Biochemist: The target is prefoldin subunit 2 from saccharomyceta, part of a chaperone that delivers unfolded proteins to a chaperonin.

Its sequence is: MSQQITQRKQQELQLQYTNYKNGLQQIAQKIGDVEQEAEEHKLVLETLEPLSGDRKCFRMINGVLVERTVKDVVPALKTNSEGLKKVLEDLVKQYNSKQQEMEKWKKKNNIQVVQQ

The starting minibinder, of 83 residues, is: GKSPAEQLAEILIEAQRVLSEIMKKRKRKMKLSEFIEAFHKVVKELAKKMGASKELKDFIDSISPEDFFDLFFPVLLFADKQQ

This is the structural model for those sequences.
């Protein structure tokens, strides 16, 4: 009886810890994805901005390649890049909030880090 | 059935996924010139794997990596995945 209750509570705490860890990992992976997309925008802008605005380049709209020009595409890339910065800022806030929540949960339940 | 443009669009979508995984493994140390070359190389390899027409493969082979990057890499940043 007592051992089963203690095992059940320990299993509940383990599941909660796993959920926190998985949530943080998912946010961290999304941060990495957004950072890479932002770097890709930076690289493309570095190559396109010195070109003539009349130079040909392509967009994809609904799965179809559409011919555009540099002067059409560069402002849209800049807008996307700014949007990615805002998404990144929001993701960092979400990560920090979840991390603080996990630290409060650890203290409430006397969770100890095992050193190796 | 599929036009060269439709084939290229599909190849570019898959190239984004492949290139993204390559960059994630390294995350850094790829110069712009290396990235331009990697993009062109990935597209060439995918064209073979995905059964692109001879006309499309010849186009991809004939264009410089730099010109190809300028024309088509913006496509990957505007893909419909965010719609």
């Amino acid at each position: 009886m007592s051992q089963q209750i203690t095992q059940r509570k320990q299993q509940e705490l383990q599941l909660q810890y796993t959920n926190y860890k998985n949530g943080l990992q998912q946010i961290a992976q999304k941060i990495g994805d957004v950072e890479q997309e932002a770097e890709e925008h930076k690289l493309v802008l570095e190559t396109l901005e010195p070109l003539s605005g009349d130079r040909k380049c392509f967009r994809m709209i609904n799965g179809v390649l559409v011919e555009r020009t540099v002067k059409d595409v560069v402002p849209a890339l800049k807008t996307n890049s700014e949007g990615l910065k805002k998404v990144l800022e929001d993701l960092v806030k979400q990560y920090n909030s979840k991390q603080q929540e996990m630290e409060k949960w650890k203290k409430k339940n006397n969770i100890q880090v095992v050193q190796q | 059935g599929k036009s060269p443009a439709e084939q290229l669009a599909e190849i570019l979508i898959e190239a984004q996924r492949v290139l993204s995984e390559i960059m994630k493994k390294r995350k850094r140390k790829m110069k712009l010139s290396e990235f331009i070359e990697a993009f062109h190389k990935v597209v060439k390899e995918l064209a073979k794997k995905m059964g692109a027409s001879k006309e499309l493969k010849d186009f991809i082979d004939s264009i410089s990596p730099e010109d190809f990057f300028d024309l088509f890499f913006p496509v990957l940043l505007f893909a419909d995945k965010q719609q």

Where is the site?

Structural biologist: It spans a helical surface, including target V44, T47 and L48, and neighboring strands carrying F58, M60 and L65. All the structures and binding outcomes we discuss come from computation, not from measurement.

Biochemist: What does K27T do, in a binder loop?

Structural biologist: It is predicted to diminish binding. Binder K27 has no lasting target contact, and the mutant cannot be placed reliably, so contacts leave this unexplained.

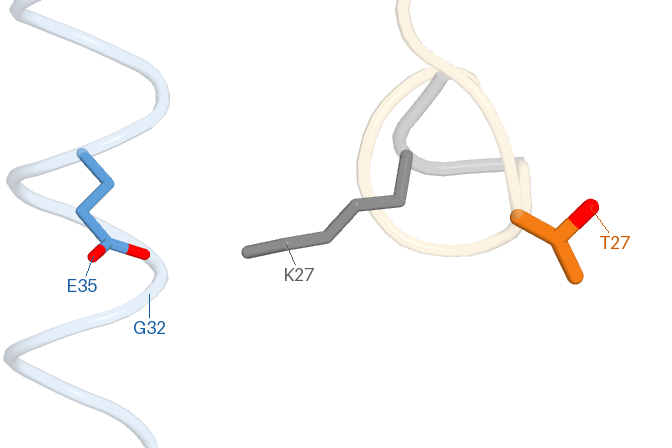
K27T overlaid on the earlier design's pose near target G32 and E35, with the old side chain gray, the new one orange and target residues blue. Dashes in these pictures mark polar contacts in a single prediction; a bond that most other predictions lack is treated as absent in the text.

Biochemist: And L8A, in the binder's first helix?

Structural biologist: Computed binding goes down. Binder L8 rests against target L65. The mutant's placement is uncertain, but alanine is probably too short to keep that hydrophobic contact.

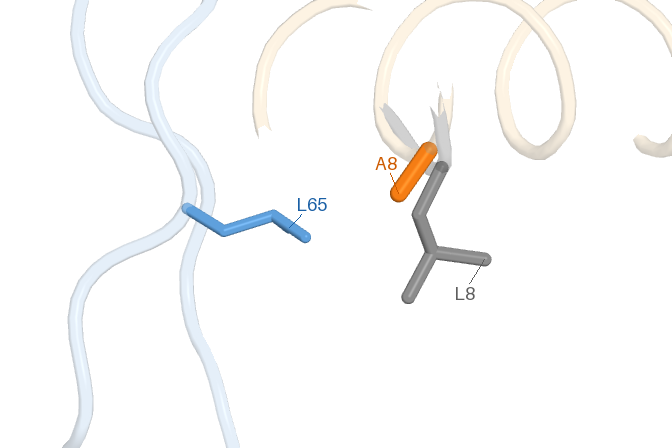
L8A overlaid on the earlier design's pose, beside target L65.

Biochemist: What about L71I, in its fourth helix?

Structural biologist: That is computed to be unfavorable. Binder L71 lies against target K56 and F58, with a backbone hydrogen bond to F58. Isoleucine branches closer to the backbone and might disturb this arrangement, though there is no dependable mutant structure to check.

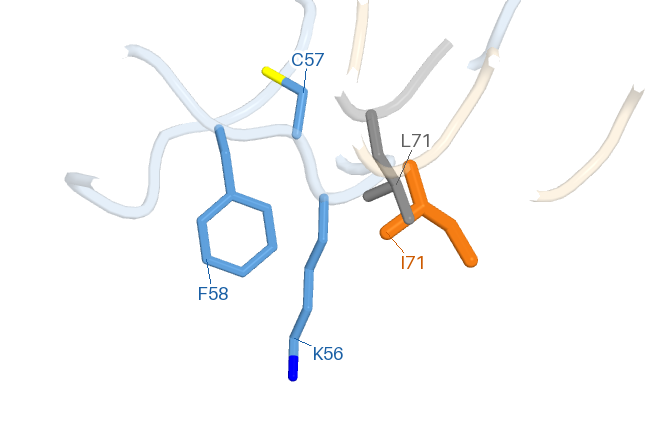
L71I with target K56, C57 and F58.

Biochemist: How does M23Y fare, in the first helix?

Structural biologist: The mutant is less likely to bind, by the model. Binder M23 touches target Q36. A rigid ring may fit there less easily than flexible methionine, but where the tyrosine sits is unresolved.

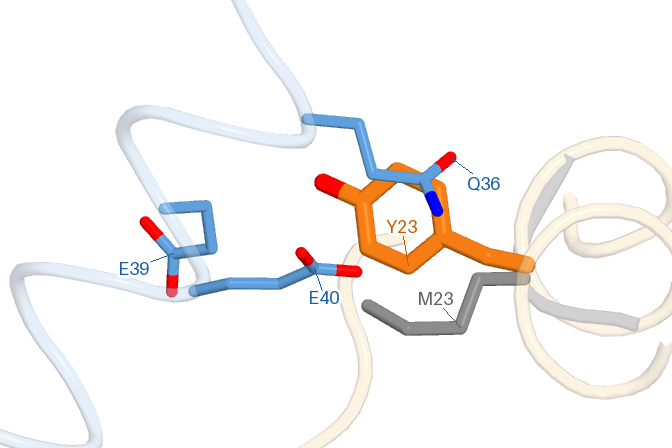
M23Y overlaid on the earlier design's pose, near target Q36, E39 and E40.

Biochemist: And L19F, in the same helix?

Structural biologist: The predicted effect is negative. Binder L19 has no consistent target partner and the mutant has no trustworthy pose, so the interface offers no explanation.

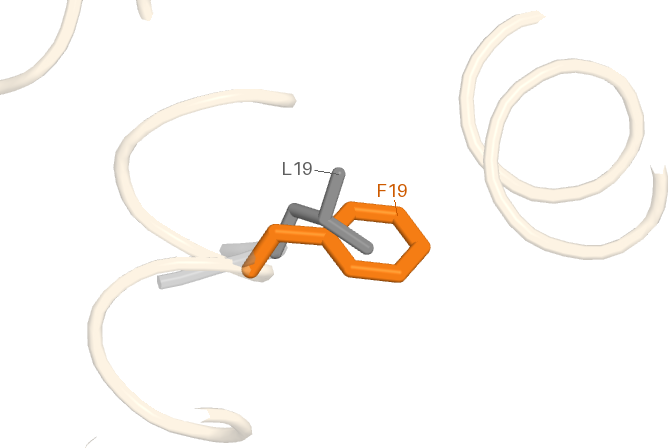
L19F overlaid on the earlier design's pose, with no target residue close enough to draw.

Biochemist: What happens with K24Y, further along?

Structural biologist: It is predicted to diminish binding, so the starting sequence remains the working design. Binder K24 forms a salt bridge with target D33. Tyrosine cannot supply that charge, but with the mutant's pose uncertain, the added ring could equally be responsible.

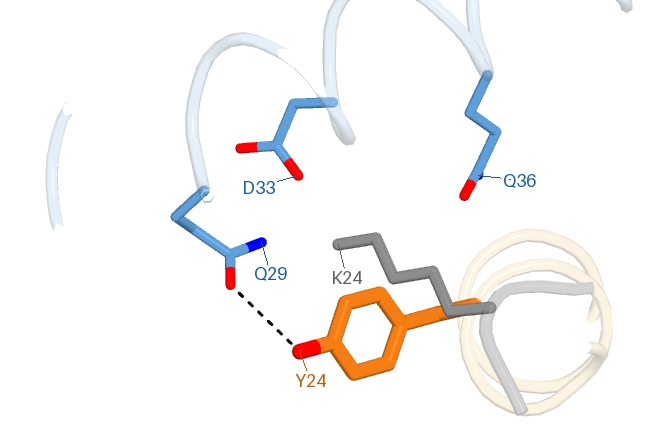
K24Y with target Q29, D33 and Q36.

Biochemist: What about D70I, in the fourth helix?

Structural biologist: Computed binding goes up sharply, and this mutant becomes the working design. Binder D70 holds a charge against target L48 and L51, both hydrophobic. Isoleucine keeps those neighbors and adds target T47. It plausibly covers the patch without the cost of stripping water from a carboxylate. Nearby, binder P74 trades target V73 for L48, and binder L76 reaches target M60.

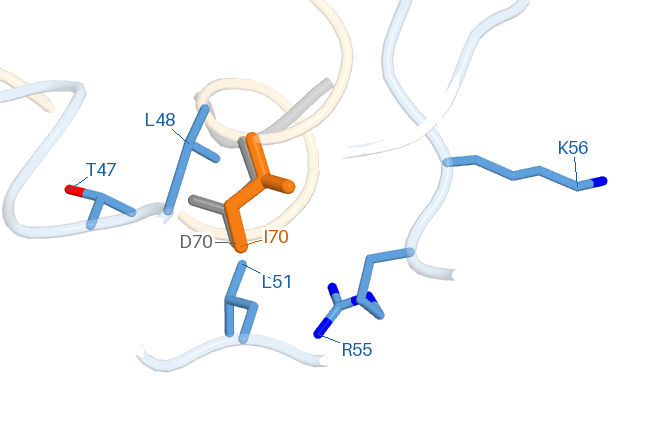
D70I with target T47, L48, L51, R55 and K56.

Biochemist: With I70 in place, what does P74I do?

Structural biologist: It is computed to be unfavorable. Binder P74, also in the fourth helix, nestles against target V44 and L48, whereas isoleucine meets C57, F58 and V73. Binder I70 loses target L48 too, and binder S20 loses a hydrogen bond to target E40. Proline's compact ring may hold this segment against the target helix.

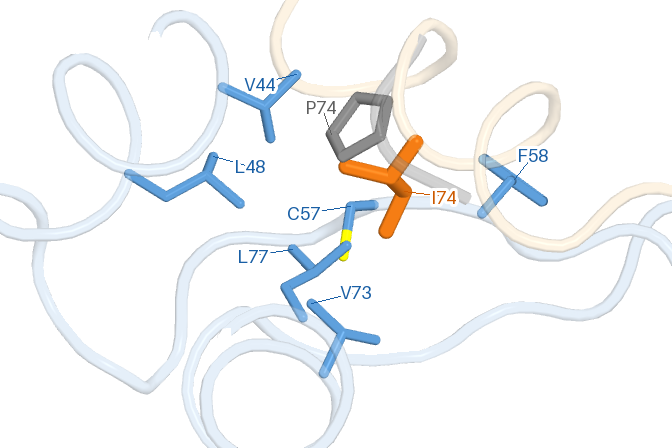
P74I with target V44, L48, C57, F58 and V73.

Biochemist: And nearby F72L?

Structural biologist: Predicted binding is about the same, so the working design keeps F72. Either side chain contacts target F58, suggesting that an aromatic ring is optional here. Other contacts shift with little net effect: binder I70 gains target R55, for instance, while binder F73 loses target E40.

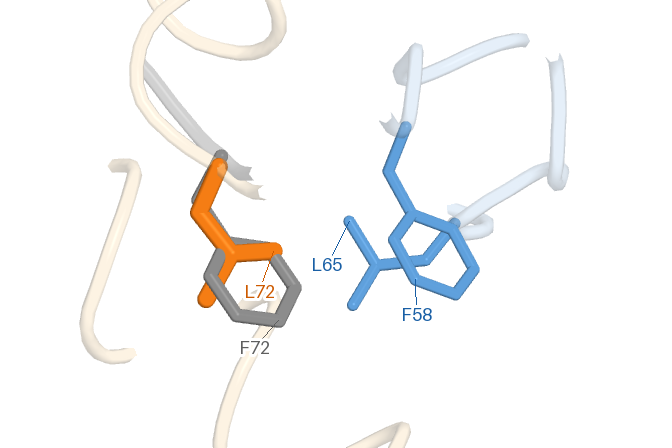
F72L with target F58 and L65.

Biochemist: What does F69Y do, in that same helix?

Structural biologist: The predicted effect is strongly negative. Binder F69 presses against target V44 and T47. Tyrosine keeps both contacts and adds a hydrogen bond to the V44 backbone, so the contacts alone don't explain the drop. Perhaps burying the hydroxyl costs more than that bond repays.

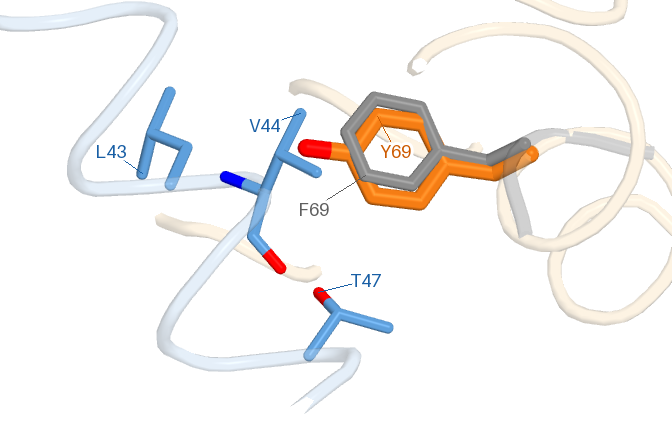
F69Y with target L43, V44 and T47.

Biochemist: How about I70S?

Structural biologist: Computed binding goes down. Binder I70 covers target T47, L48 and L51, while serine only grazes them. The contacts of binder P74 with target L48 and binder L76 with target M60 also disappear. Taken with aspartate, this suggests the position needs nonpolar bulk, beyond simply being uncharged.

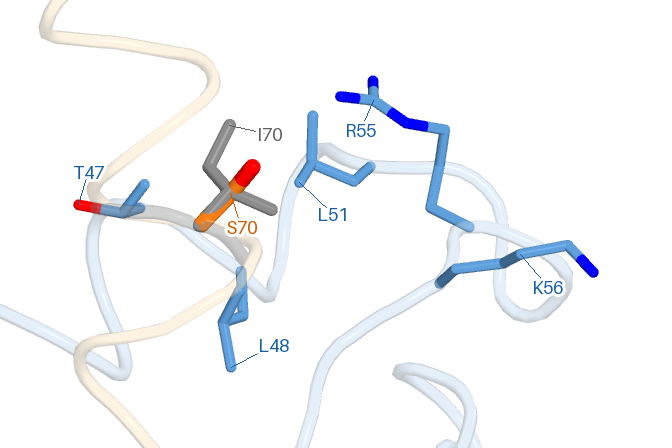
I70S with target T47, L48, L51, R55 and K56.

Biochemist: And F69T?

Structural biologist: This mutant is less likely to bind, by the model. Where the binder's phenylalanine covers target V44 and T47, threonine just brushes T47. A new contact between binder M23 and target E40 apparently cannot compensate. Both replacements at 69 point toward a large, wholly nonpolar side chain.

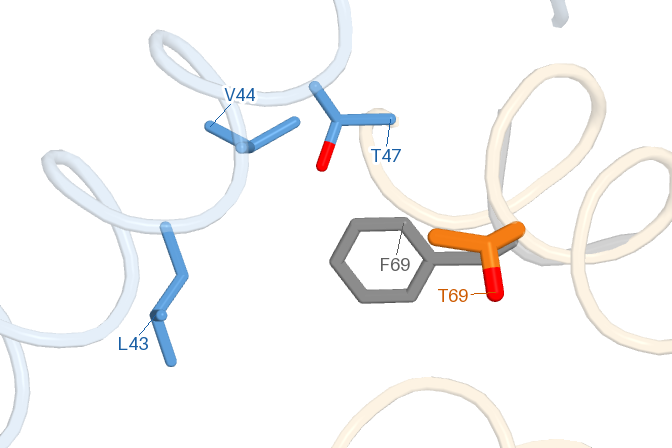
F69T with target L43, V44 and T47.

Biochemist: Back in the first helix, what about L8Q?

Structural biologist: It is predicted to diminish binding. Glutamine still reaches target L65, as leucine does, though binder K81 loses a salt bridge to target E37. Alanine is short and glutamine polar, so L65 seems to prefer a partner with both reach and hydrophobicity.

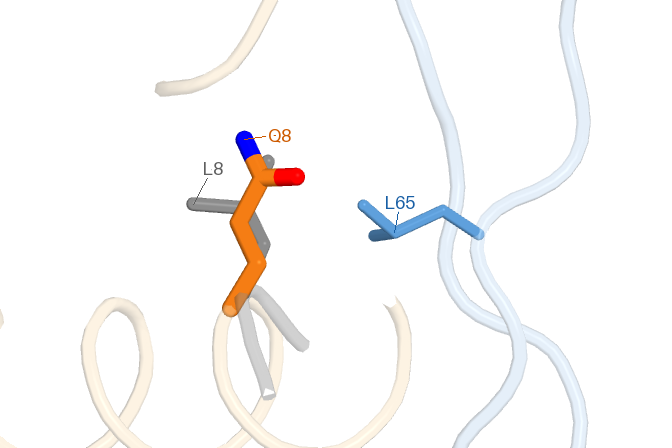
L8Q with target L65.

Biochemist: What does V75A do, in the fourth helix?

Structural biologist: It is predicted to boost binding, and joins D70I in the working design. Binder V75 lies against target C57, F58 and R59. Alanine contacts F58, R59 and M60, and its backbone hydrogen-bonds to that of F58. The smaller side chain probably lets the main chain approach the strand. Binder L77 also gains a backbone hydrogen bond to target N80, although binder S20 and L76 lose their respective contacts with target E40 and M60.

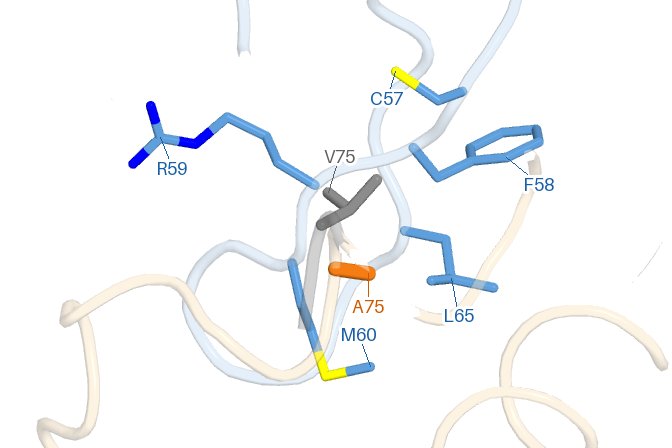
V75A with target C57, F58, R59, M60 and L65.

Biochemist: And F78D, in the loop after that helix?

Structural biologist: Computed binding is essentially unchanged, and F78 stays. The binder's ring touches target R59, V73, A76 and L77, while aspartate forms a salt bridge with R59 instead. The charge pair may roughly offset the lost packing.

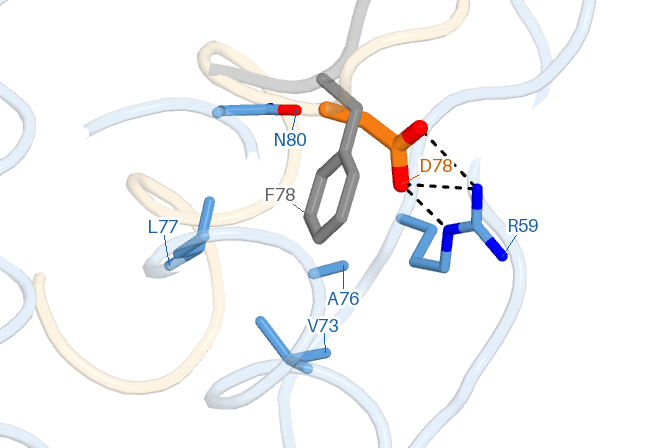
F78D with target R59, V73, A76, L77 and N80.

Biochemist: What about K24I, in the first helix?

Structural biologist: The predicted effect is neutral, so K24 is retained. Isoleucine gives up the salt bridge to target D33 and finds no stable partner, and binder P74 loses target V44. The bridge thus looks dispensable here, and its loss alone is a doubtful explanation for K24Y, although that replacement is made in a different background.

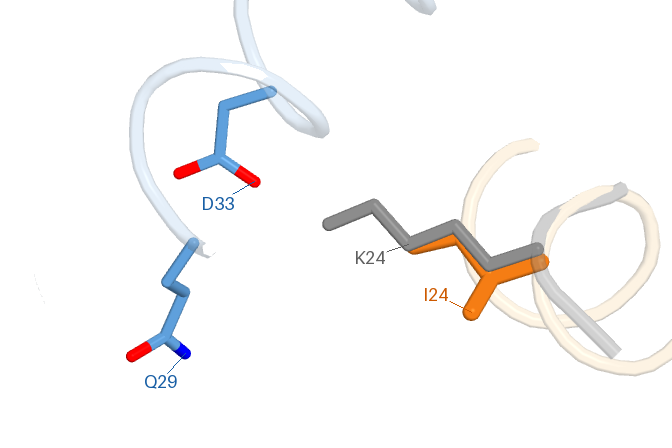
K24I with target Q29 and D33.

Biochemist: Which design comes out best overall?

Structural biologist: The one carrying D70I and V75A, which by the model is far more likely to bind than the start.

Its sequence is: GKSPAEQLAEILIEAQRVLSEIMKKRKRKMKLSEFIEAFHKVVKELAKKMGASKELKDFIDSISPEDFFILFFPALLFADKQQ

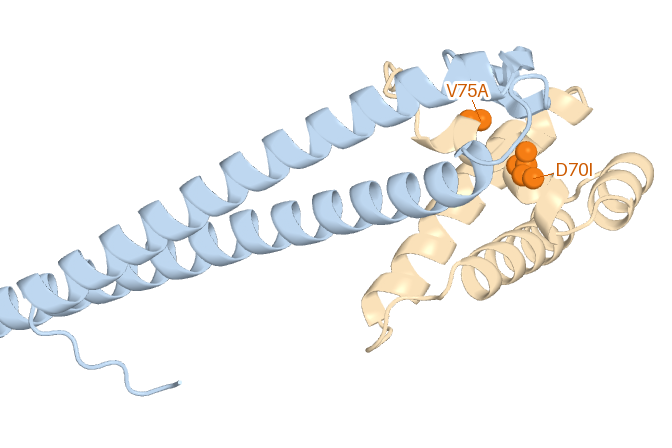
The whole final complex, with the target pale blue, the binder pale orange and the side chains from D70I and V75A as orange spheres.

Biochemist: So what does this target want from a binder?

Structural biologist: The predictions favor a largely nonpolar fourth helix spanning the target's helical surface and strands. On the helical side, that means phenylalanine at binder 69, a bulky hydrophobe such as isoleucine at 70 and proline at 74, together covering target V44, T47, L48 and L51. On the strand side, they favor leucine at binder 71 and a small alanine at 75, both making backbone hydrogen bonds to target F58, plus leucine at binder 8 against target L65.

Binder 72 tolerates leucine, 78 aspartate and 24 isoleucine. The predictions disfavor polar side chains at binder 8, 69 and 70, especially tyrosine at 69, along with alanine at 8 and isoleucine at 71 or 74. They also disfavor the aromatic replacements at 19, 23 and 24 and threonine at 27, for reasons the structures leave open.